# Editing a minibinder against a methyltransferase DNA binding domain protein

The target is Methylated-DNA-[protein]-cysteine S-methyltransferase DNA binding domain-containing protein.

Target sequence: MAGLEAGRTHGRTTGAAADGATAGTDRTALAAEYATSVLALVRQIPAARAMTYGLVAEVVAESLHRGGPRQVGQVLAGSSGVDDDGAPVPWWRVVNAAGSPPAHHLDAALTELRAEGCPLSRDGRRVDLRRAVWFPESDTPDR

Starting binder sequence: NVSEEELRELYKGIPKEYVEFLRKYRKYDPEEFEYLIEQLRKLSPKNRKRLVRLWLSEYGPLVN

Here is the predicted structure of the unmutated complex.
Amino acid sequence: MAGLEAGRTHGRTTGAAADGATAGTDRTALAAEYATSVLALVRQIPAARAMTYGLVAEVVAESLHRGGPRQVGQVLAGSSGVDDDGAPVPWWRVVNAAGSPPAHHLDAALTELRAEGCPLSRDGRRVDLRRAVWFPESDTPDR
Amino acid sequence: NVSEEELRELYKGIPKEYVEFLRKYRKYDPEEFEYLIEQLRKLSPKNRKRLVRLWLSEYGPLVN
């Protein structure tokens, strides 16, 4: 046993740096996965129908087990109306629990909703969710 | 024009407090109740609960 190896052979601990880089990448990948799932669901909403931010979040959470209505809103705001493939995302079909489109884009959203024939409230400023709400599942009723 | 037997089938899996809302709502607005029933017929049990919850959040204070 050469004494000149004593301090070098057993004193090295070099594994931690790779874990830190992986953790940063994992957070970014999780955010991208969430955004992709939200946008894919929103693209399925038919014309003249709508979902709420809470319903979108609930459906996405069934598979991803995370997220909420604020995160859905953040994804839609950040998309600039397109998904990662450049396909249009019908962001105006996602409204709050009262049926109101995003206040910052209210007129644009209502224009799209009217053009599609989406049922609106009597004052024309909210989606009539009792008529318009859509659900993305198998449509066979359970007996 | 929904039978009590069909209502029991439609209400399976719906929490008791939502069912209480539906009974009060039927008295409050019978035409809207029949529309809701027609929509529930088209939905899976999971989505029936979601639809009723949505109606409760809008009309629950009015019928309580």
């Amino acid at each position: 046993m050469a004494g000149l190896e004593a301090g070098r052979t057993h004193g090295r601990t070099t594994g931690a740096a790779a874990d830190g880089a992986t953790a940063g990448t994992d957070r970014t990948a999780l955010a991208a996965e969430y955004a992709t799932s939200v946008l894919a669901l929103v693209r399925q909403i038919p014309a003249a129908r709508a979902m709420t931010y809470g319903l979108v979040a609930e459906v996405v959470a069934e598979s991803l087990h995370r997220g909420g209505p604020r995160q859905v809103g953040q994804v839609l705001a950040g998309s600039s109306g397109v998904d990662d493939d450049g396909a249009p995302v019908p962001w105006w079909r996602v409204v709050n629990a009262a049926g109101s489109p995003p206040a910052h884009h209210l007129d644009a959203a209502l224009t799209e909703l009217r053009a599609e024939g989406c049922p609106l409230s009597r004052d024309g400023r909210r989606v009539d969710l009792r008529r318009a709400v859509w659900f993305p599942e198998s449509d066979t009723p359970d007996r | 024009n929904v039978s009590e037997e069909e209502l029991r089938e439609l209400y399976k899996g719906i929490p008791k407090e939502y069912v209480e809302f539906l009974r009060k709502y039927r008295k409050y607005d019978p035409e809207e109740f029949e529309y809701l029933i027609e929509q529930l017929r088209k939905l899976s049990p999971k989505n029936r609960k979601r639809l009723v919850r949505l109606w409760l959040s809008e009309y629950g204070p009015l019928v309580n």

All structures and outcomes here come from computational assessment of the interface, not from experiment.

## Glutamate 32 to serine, arginine 50 to valine

The predicted call on these two binder edits is sharply reduced binding. Glu32 forms salt bridges with target Arg130 and Arg131, which serine hardly reaches. Arg50 lies against target Leu55 and Phe135 and pairs with target Glu58 and Glu62, whereas valine keeps only Phe135. Either loss of charge pairing could be responsible. The starting design remains the current lead.

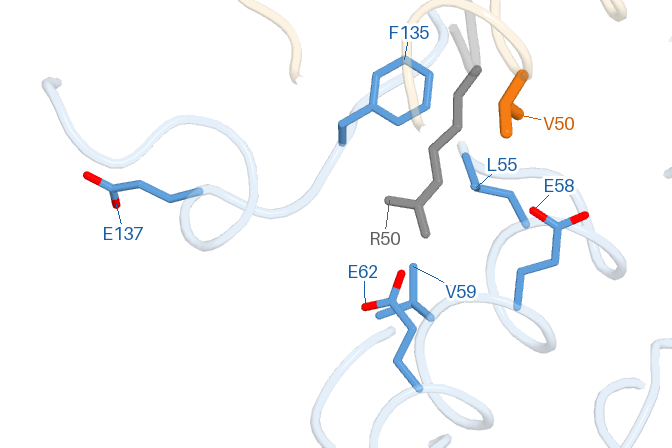
Arginine 50 to valine, with the old side chain gray, the new one orange, and target residues including Glu58, Glu62 and Phe135 blue. Throughout, dashed lines are the polar contacts of just the one model drawn; the discussion ignores those that don't recur across predictions.

## Glutamate 32 to tryptophan, asparagine 47 to arginine, arginine 50 to lysine

Under these three binder edits, predicted affinity goes down steeply. The mutant cannot be placed reliably on the target, so its contacts are unknown. Besides the two salt-bridging residues, it replaces Asn47, which touches target Phe135 and hydrogen bonds to target Glu137. Keeping a positive charge at position 50 is not enough in this combination.

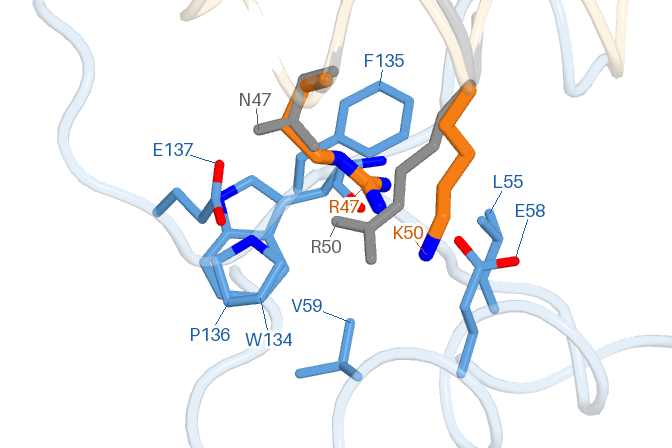
Arginine 50 to lysine and asparagine 47 to arginine, laid onto the earlier pose beside target Glu58, Phe135 and Glu137.

## Arginine 50 to histidine

Given arginine 50 to histidine alone, the model expects diminished binding. The binder's histidine still touches target Phe135 and hydrogen bonds to target Glu58, but both salt bridges and the contact with target Leu55 disappear, and the binder shifts. A shorter, mostly neutral side chain probably cannot serve two acidic partners.

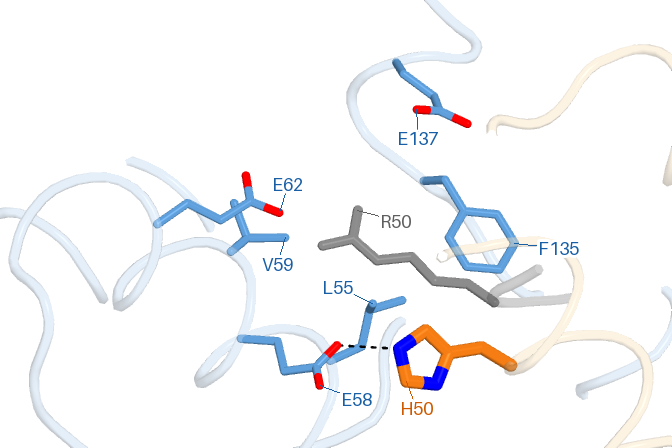
Arginine 50 to histidine, with target Leu55, Glu58, Glu62 and Phe135.

## Glutamate 32 to tyrosine, leucine 54 to glutamine, tyrosine 59 to glutamine

Introduced into the current lead, these edits produce a large predicted loss in binding. No dependable bound arrangement emerges. In the lead, Leu54 nestles against target Leu129 and Val133, while Tyr59 both rests on and hydrogen bonds to target Arg130. The mutant gives up nonpolar surface and the Glu32 charge together, so their costs cannot be separated.

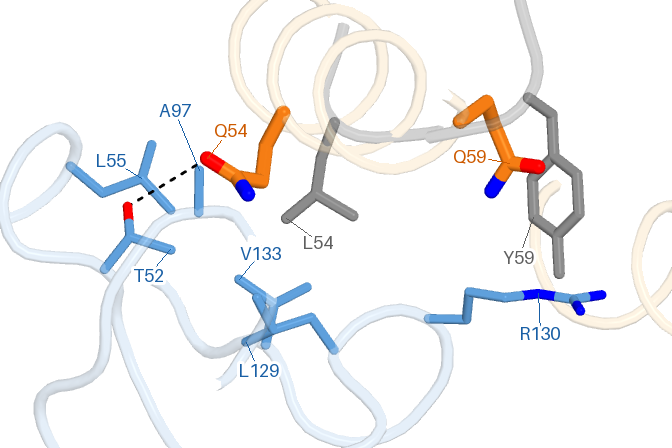
Leucine 54 to glutamine and tyrosine 59 to glutamine, with target Leu129, Arg130 and Val133.

## Lysine 46 to arginine

For lysine 46 to arginine, the predicted call is essentially no effect on binding. The binder keeps its salt bridge to target Glu62 and adds some packing against that residue. Either positive side chain seems adequate, and the edit is not carried forward.

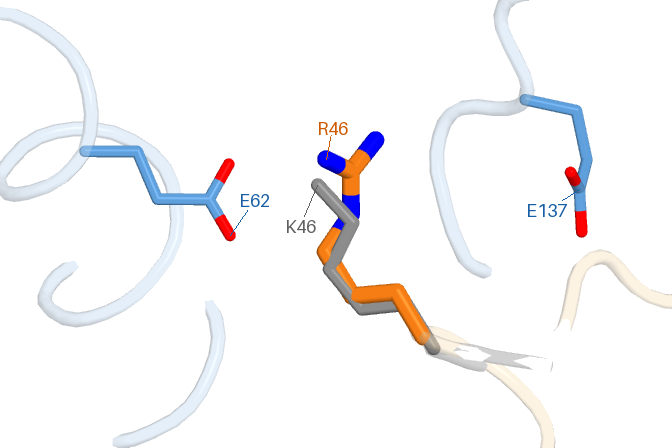
Lysine 46 to arginine, with target Glu62 and Glu137.

## Proline 45 to arginine, leucine 51 to lysine

Under this pair of binder edits, predicted affinity goes down. Position 45 has no lasting target contact before or after. Lys51 touches target Phe135 as leucine does and adds a hydrogen bond to the backbone of target Arg130. Placing a charge in a nonpolar contact may cost more than that bond returns, though this edit is not tested alone.

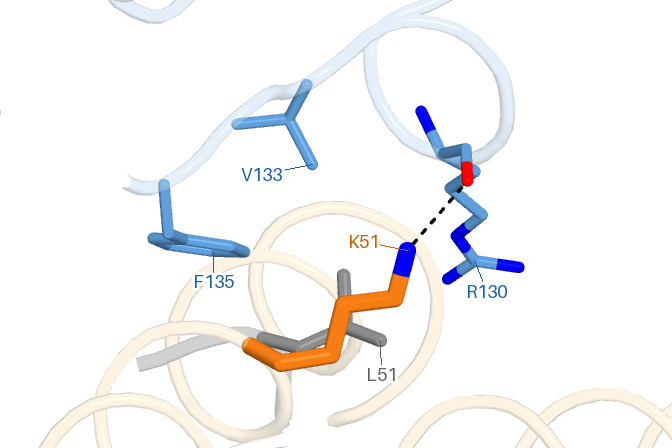
Leucine 51 to lysine, with target Arg130, Val133 and Phe135.

## Serine 44 to asparagine, proline 45 to alanine

Given these two binder edits, the model expects roughly unaltered binding. Loop residue Ser44 hydrogen bonds to target Glu137, whereas Asn44 bonds to and leans on target Asp139. Ala45, like proline, has no steady partner. Trading one acidic partner for another appears to be an even exchange, and the current lead stays.

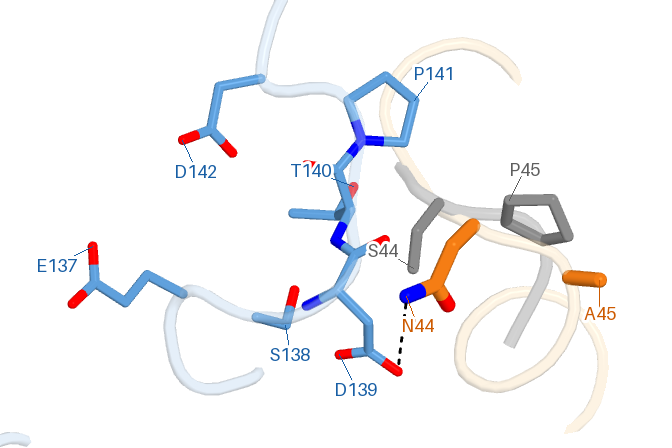
Serine 44 to asparagine and proline 45 to alanine, with target Glu137 through Asp142.

## Glutamate 32 to glutamine

Introduced into the current lead, glutamate 32 to glutamine produces no net change in predicted binding. The salt bridges to target Arg130 and Arg131 give way to a hydrogen bond with Arg131. This suggests the charge is dispensable when a similarly sized polar group remains. The lead keeps Glu32.

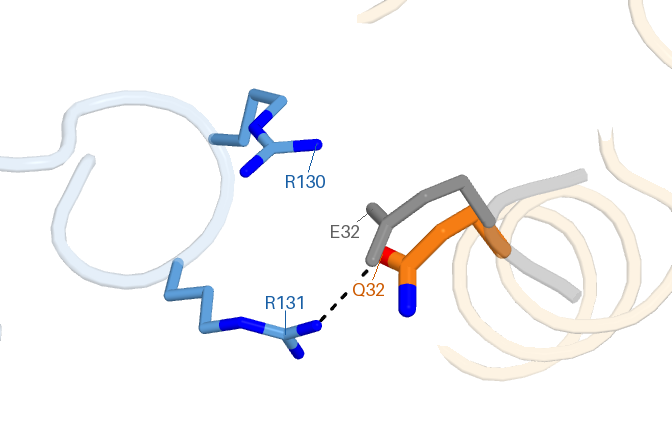
Glutamate 32 to glutamine, with target Arg130 and Arg131.

## Tryptophan 55 to lysine

The predicted call on tryptophan 55 to lysine is greatly reduced binding. Binder Trp55 lies against target Arg130, and the mutant has no trustworthy placement. Aromatic rings make good partners for arginine, whereas lysine offers no flat face and brings a like charge, which plausibly explains the loss.

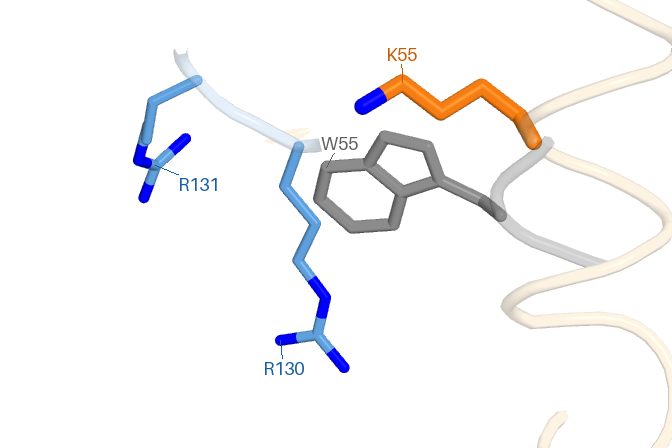
Tryptophan 55 to lysine, with target Arg130 and Arg131.

## Tyrosine 35 to glutamate, arginine 50 to valine

Under these binder edits, computed affinity falls a long way. Tyr35 rests against target Arg131, which glutamate only grazes despite its complementary charge. Val50 again keeps just target Phe135. A new hydrogen bond from binder Gln39 to the backbone of target Arg130 evidently does not compensate.

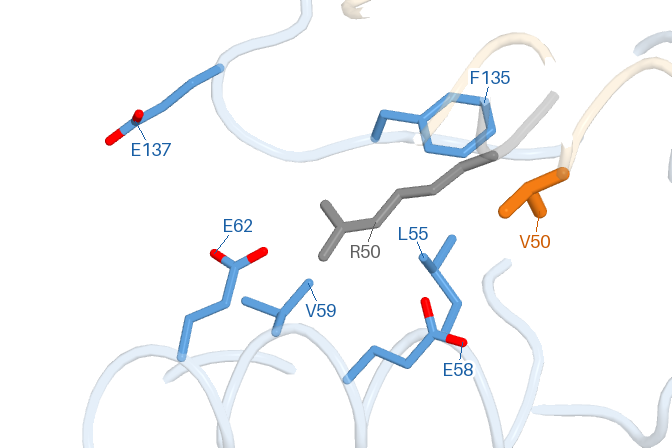
Arginine 50 to valine, with target Leu55, Glu58, Glu62 and Phe135.

## Tyrosine 25 to tryptophan, asparagine 47 to serine, arginine 50 to tyrosine

Given these three binder edits, the model expects much diminished binding. Position 25 loses only a marginal contact, and Ser47 preserves the asparagine's interactions. Tyr50 lies against target Leu55, Glu58 and Phe135 and hydrogen bonds to target Thr52 and the Leu55 backbone, but forms no salt bridges. The binder shifts, and its Leu54 leaves target Leu129. The new contacts seem a poor substitute for charge pairing.

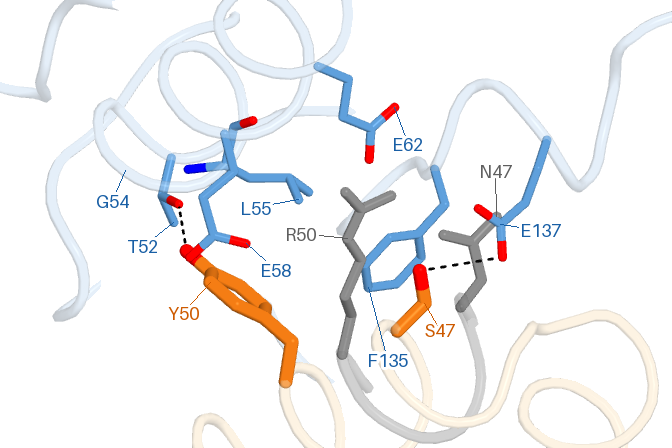
Arginine 50 to tyrosine and asparagine 47 to serine, with target Thr52, Leu55, Glu58 and Phe135.

## Arginine 50 to methionine

Introduced into the current lead, arginine 50 to methionine produces a large loss in modelled binding. Methionine preserves the packing against target Leu55 and Phe135 but cannot pair with target Glu58 and Glu62. With no other edit present, this is the clearest sign that those salt bridges matter.

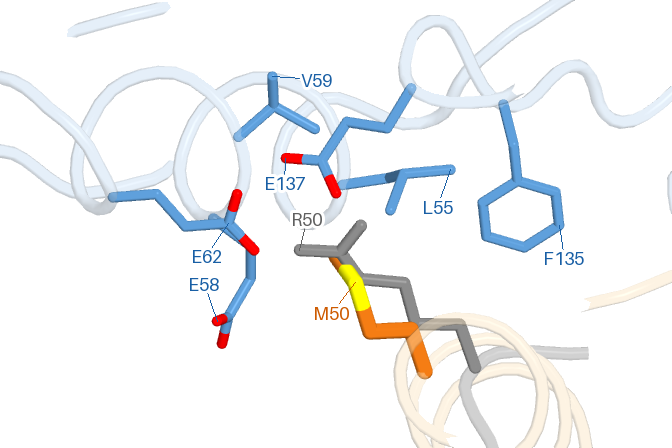
Arginine 50 to methionine, with target Leu55, Glu58, Glu62 and Phe135.

## Leucine 56 to phenylalanine

For leucine 56 to phenylalanine, the predicted call is enhanced binding. Neither side chain at this binder position holds a target contact, although nearby binder Leu54 now reaches target Arg130. The ring may adjust how its helix sits, but the contacts give no direct explanation. This mutant becomes the current lead.

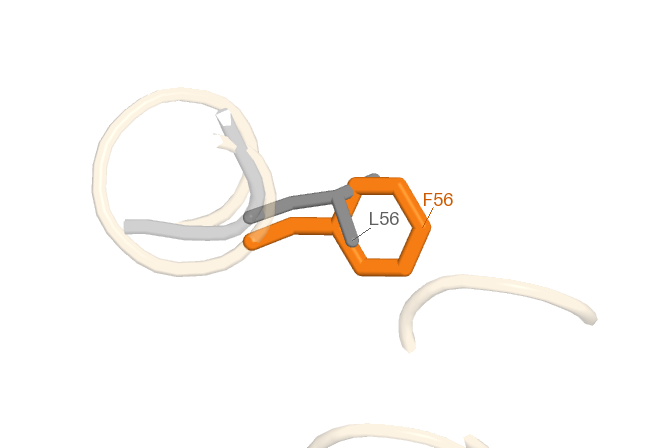
Leucine 56 to phenylalanine, with no target residue close enough to draw.

## Tryptophan 55 to glutamine

Under tryptophan 55 to glutamine, predicted affinity drops sharply. Binder Gln55 still touches target Arg130, but binder Leu54 no longer does. Since neutral glutamine fares badly just as lysine does, the missing aromatic ring is a likelier common cause than charge repulsion.

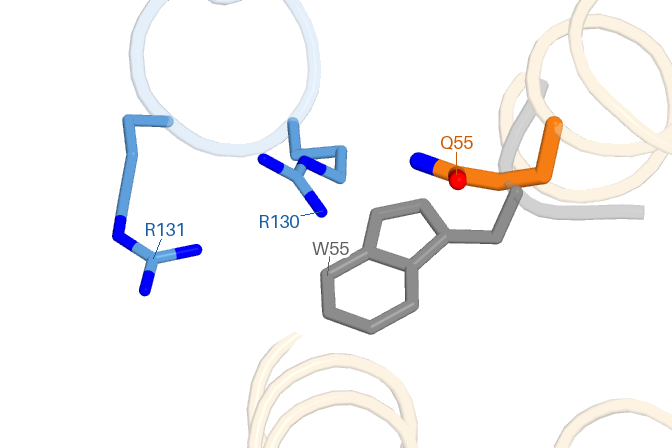
Tryptophan 55 to glutamine, with target Arg130 and Arg131.

## Asparagine 1 to serine, proline 45 to glutamine, proline 61 to aspartate

Given these three binder edits, the model expects improved binding. Gln45 only brushes target Asp142 and Arg143, and the other two positions have no steady partners, so contacts explain little. Both prolines sit in the binder's fourth helix, and replacing them might favor its fold. All three edits enter the current lead.

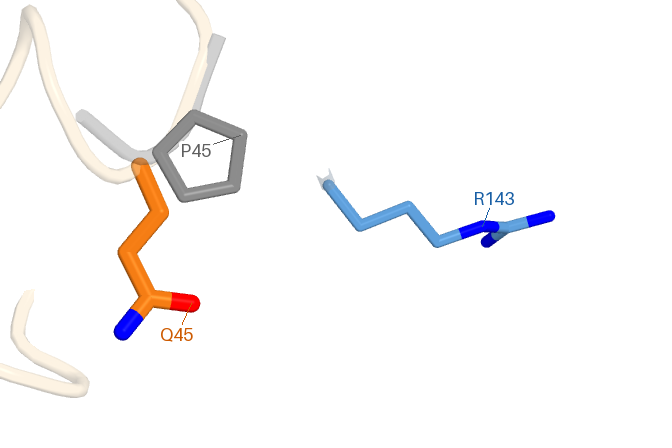
Proline 45 to glutamine, with target Arg143.

## Tyrosine 25 to phenylalanine, tryptophan 55 to phenylalanine, leucine 62 to lysine

Introduced into the current lead, these edits produce a predicted gain in binding. Binder Phe55 maintains the packing against target Arg130, consistent with a smaller aromatic ring being sufficient. Binder Phe25 and Lys62 make no sustained target contact, while binder Gln45 gains a backbone hydrogen bond to target Asp142. No single edit can take the credit, and all three are carried forward.

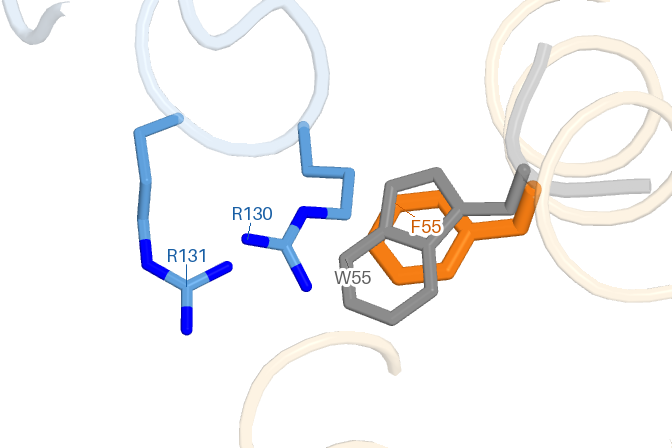
Tryptophan 55 to phenylalanine, with target Arg130 and Arg131.

## Lysine 42 to threonine, lysine 46 to arginine, arginine 50 to asparagine

The predicted call on this mutant is reduced binding. Binder position 42 stays peripheral. Arg46 now pairs with both target Glu58 and Glu62, while Asn50 keeps the packing but trades its salt bridges for a hydrogen bond to target Glu58. Binder Arg53 also loses its salt bridge, and binder Gln45 and Asn47 lose hydrogen bonds, although the binder's own Glu58 settles against target Arg130. An arginine at 46 apparently cannot stand in for one at 50.

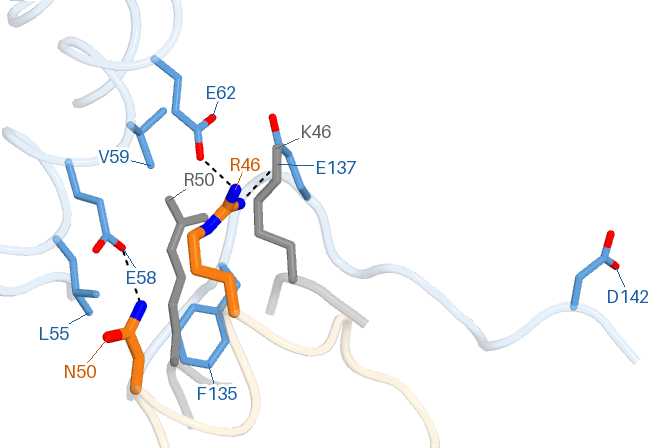
Arginine 50 to asparagine and lysine 46 to arginine, with target Glu58, Glu62 and Phe135.

## Serine 44 to asparagine, glutamate 58 to isoleucine

Under these two binder edits, predicted affinity goes up. Ile58 sits against target Arg130, which the glutamate scarcely reaches. Asn44 hydrogen bonds to target Asp139 in place of Glu137 and Asp142. Elsewhere, binder Gln45 and Asn47 lose hydrogen bonds, and binder Leu54 leaves target Arg130. The earlier Asn44 mutant makes little difference, which points tentatively to the isoleucine without isolating it. Both edits join the current lead.

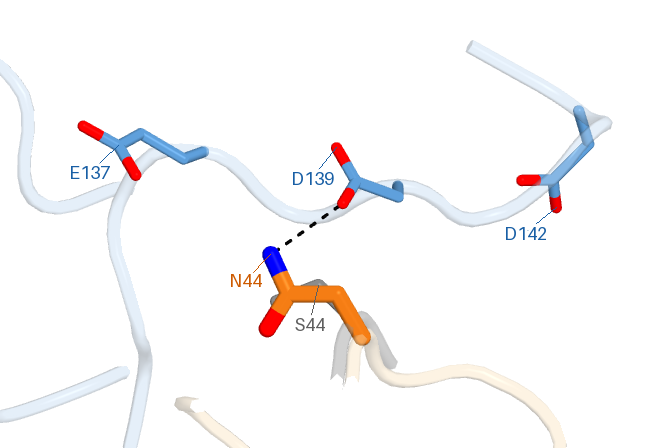
Serine 44 to asparagine, with target Glu137, Asp139 and Asp142.

## Lysine 46 to histidine, leucine 54 to phenylalanine

Given these binder edits, the model expects diminished binding. His46 touches target Asp139 but replaces the salt bridge to target Glu62 with a hydrogen bond. Phe54 keeps target Leu129 and loses Val133. Binder Glu32, Tyr35 and Arg50 also shed interactions. Lost charge, a poorly fitting ring or both may be responsible, and neither edit is kept.

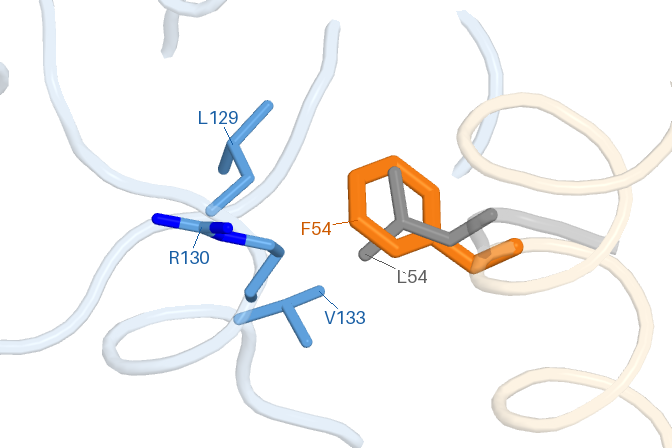
Leucine 54 to phenylalanine, with target Leu129, Arg130 and Val133.

## The combined edits

The best design overall is the mutant that adds serine 44 to asparagine and glutamate 58 to isoleucine. It also inherits Ser1, Phe25, Gln45, Phe55, Phe56, Asp61 and Lys62. Its predicted binding is far better than the starting design's, and its interface is modelled with confidence.

Final binder sequence: SVSEEELRELYKGIPKEYVEFLRKFRKYDPEEFEYLIEQLRKLNQKNRKRLVRLFFSIYGDKVN

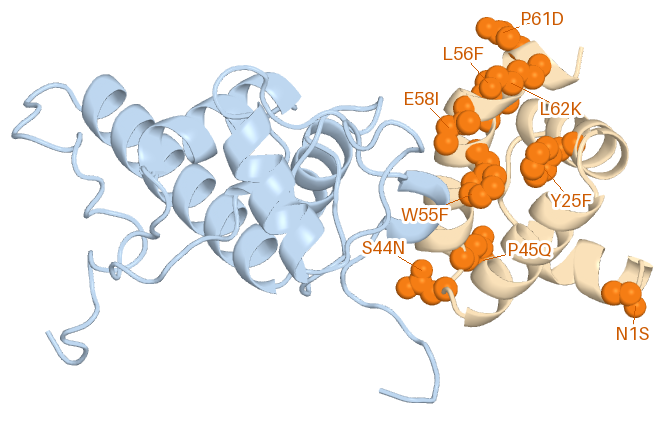
The final complex, with the target pale blue, the binder pale orange and side chains that differ from the start as orange spheres.

## What the predictions favor

The predictions favor positive side chains facing target Glu58 and Glu62. Binder Arg50 is central, combining salt bridges with packing, and every mutant replacing it fares worse. Lysine or arginine serves at binder position 46, with Arg53 adding another salt bridge.

Binder Leu43, Asn47 and Leu51 gather around target Phe135, and binder Leu54 covers target Leu129 and Val133. Leucine looks preferable at 51 and 54, although the alternatives appear only alongside other edits.

Against target Arg130, the predictions favor an aromatic ring at binder position 55, accompanied by Ile58 and Tyr59, while binder Tyr35 covers target Arg131. The polar positions are more forgiving, with glutamate or glutamine accepted at binder position 32 and serine or asparagine at 44. Positions without target contacts, such as 56, can also help.

The edits to avoid are replacing binder Arg50, exchanging the ring at 55 for a flexible polar chain and, less certainly, putting charge at 51, removing it at 46, or making 54 polar or bulkier.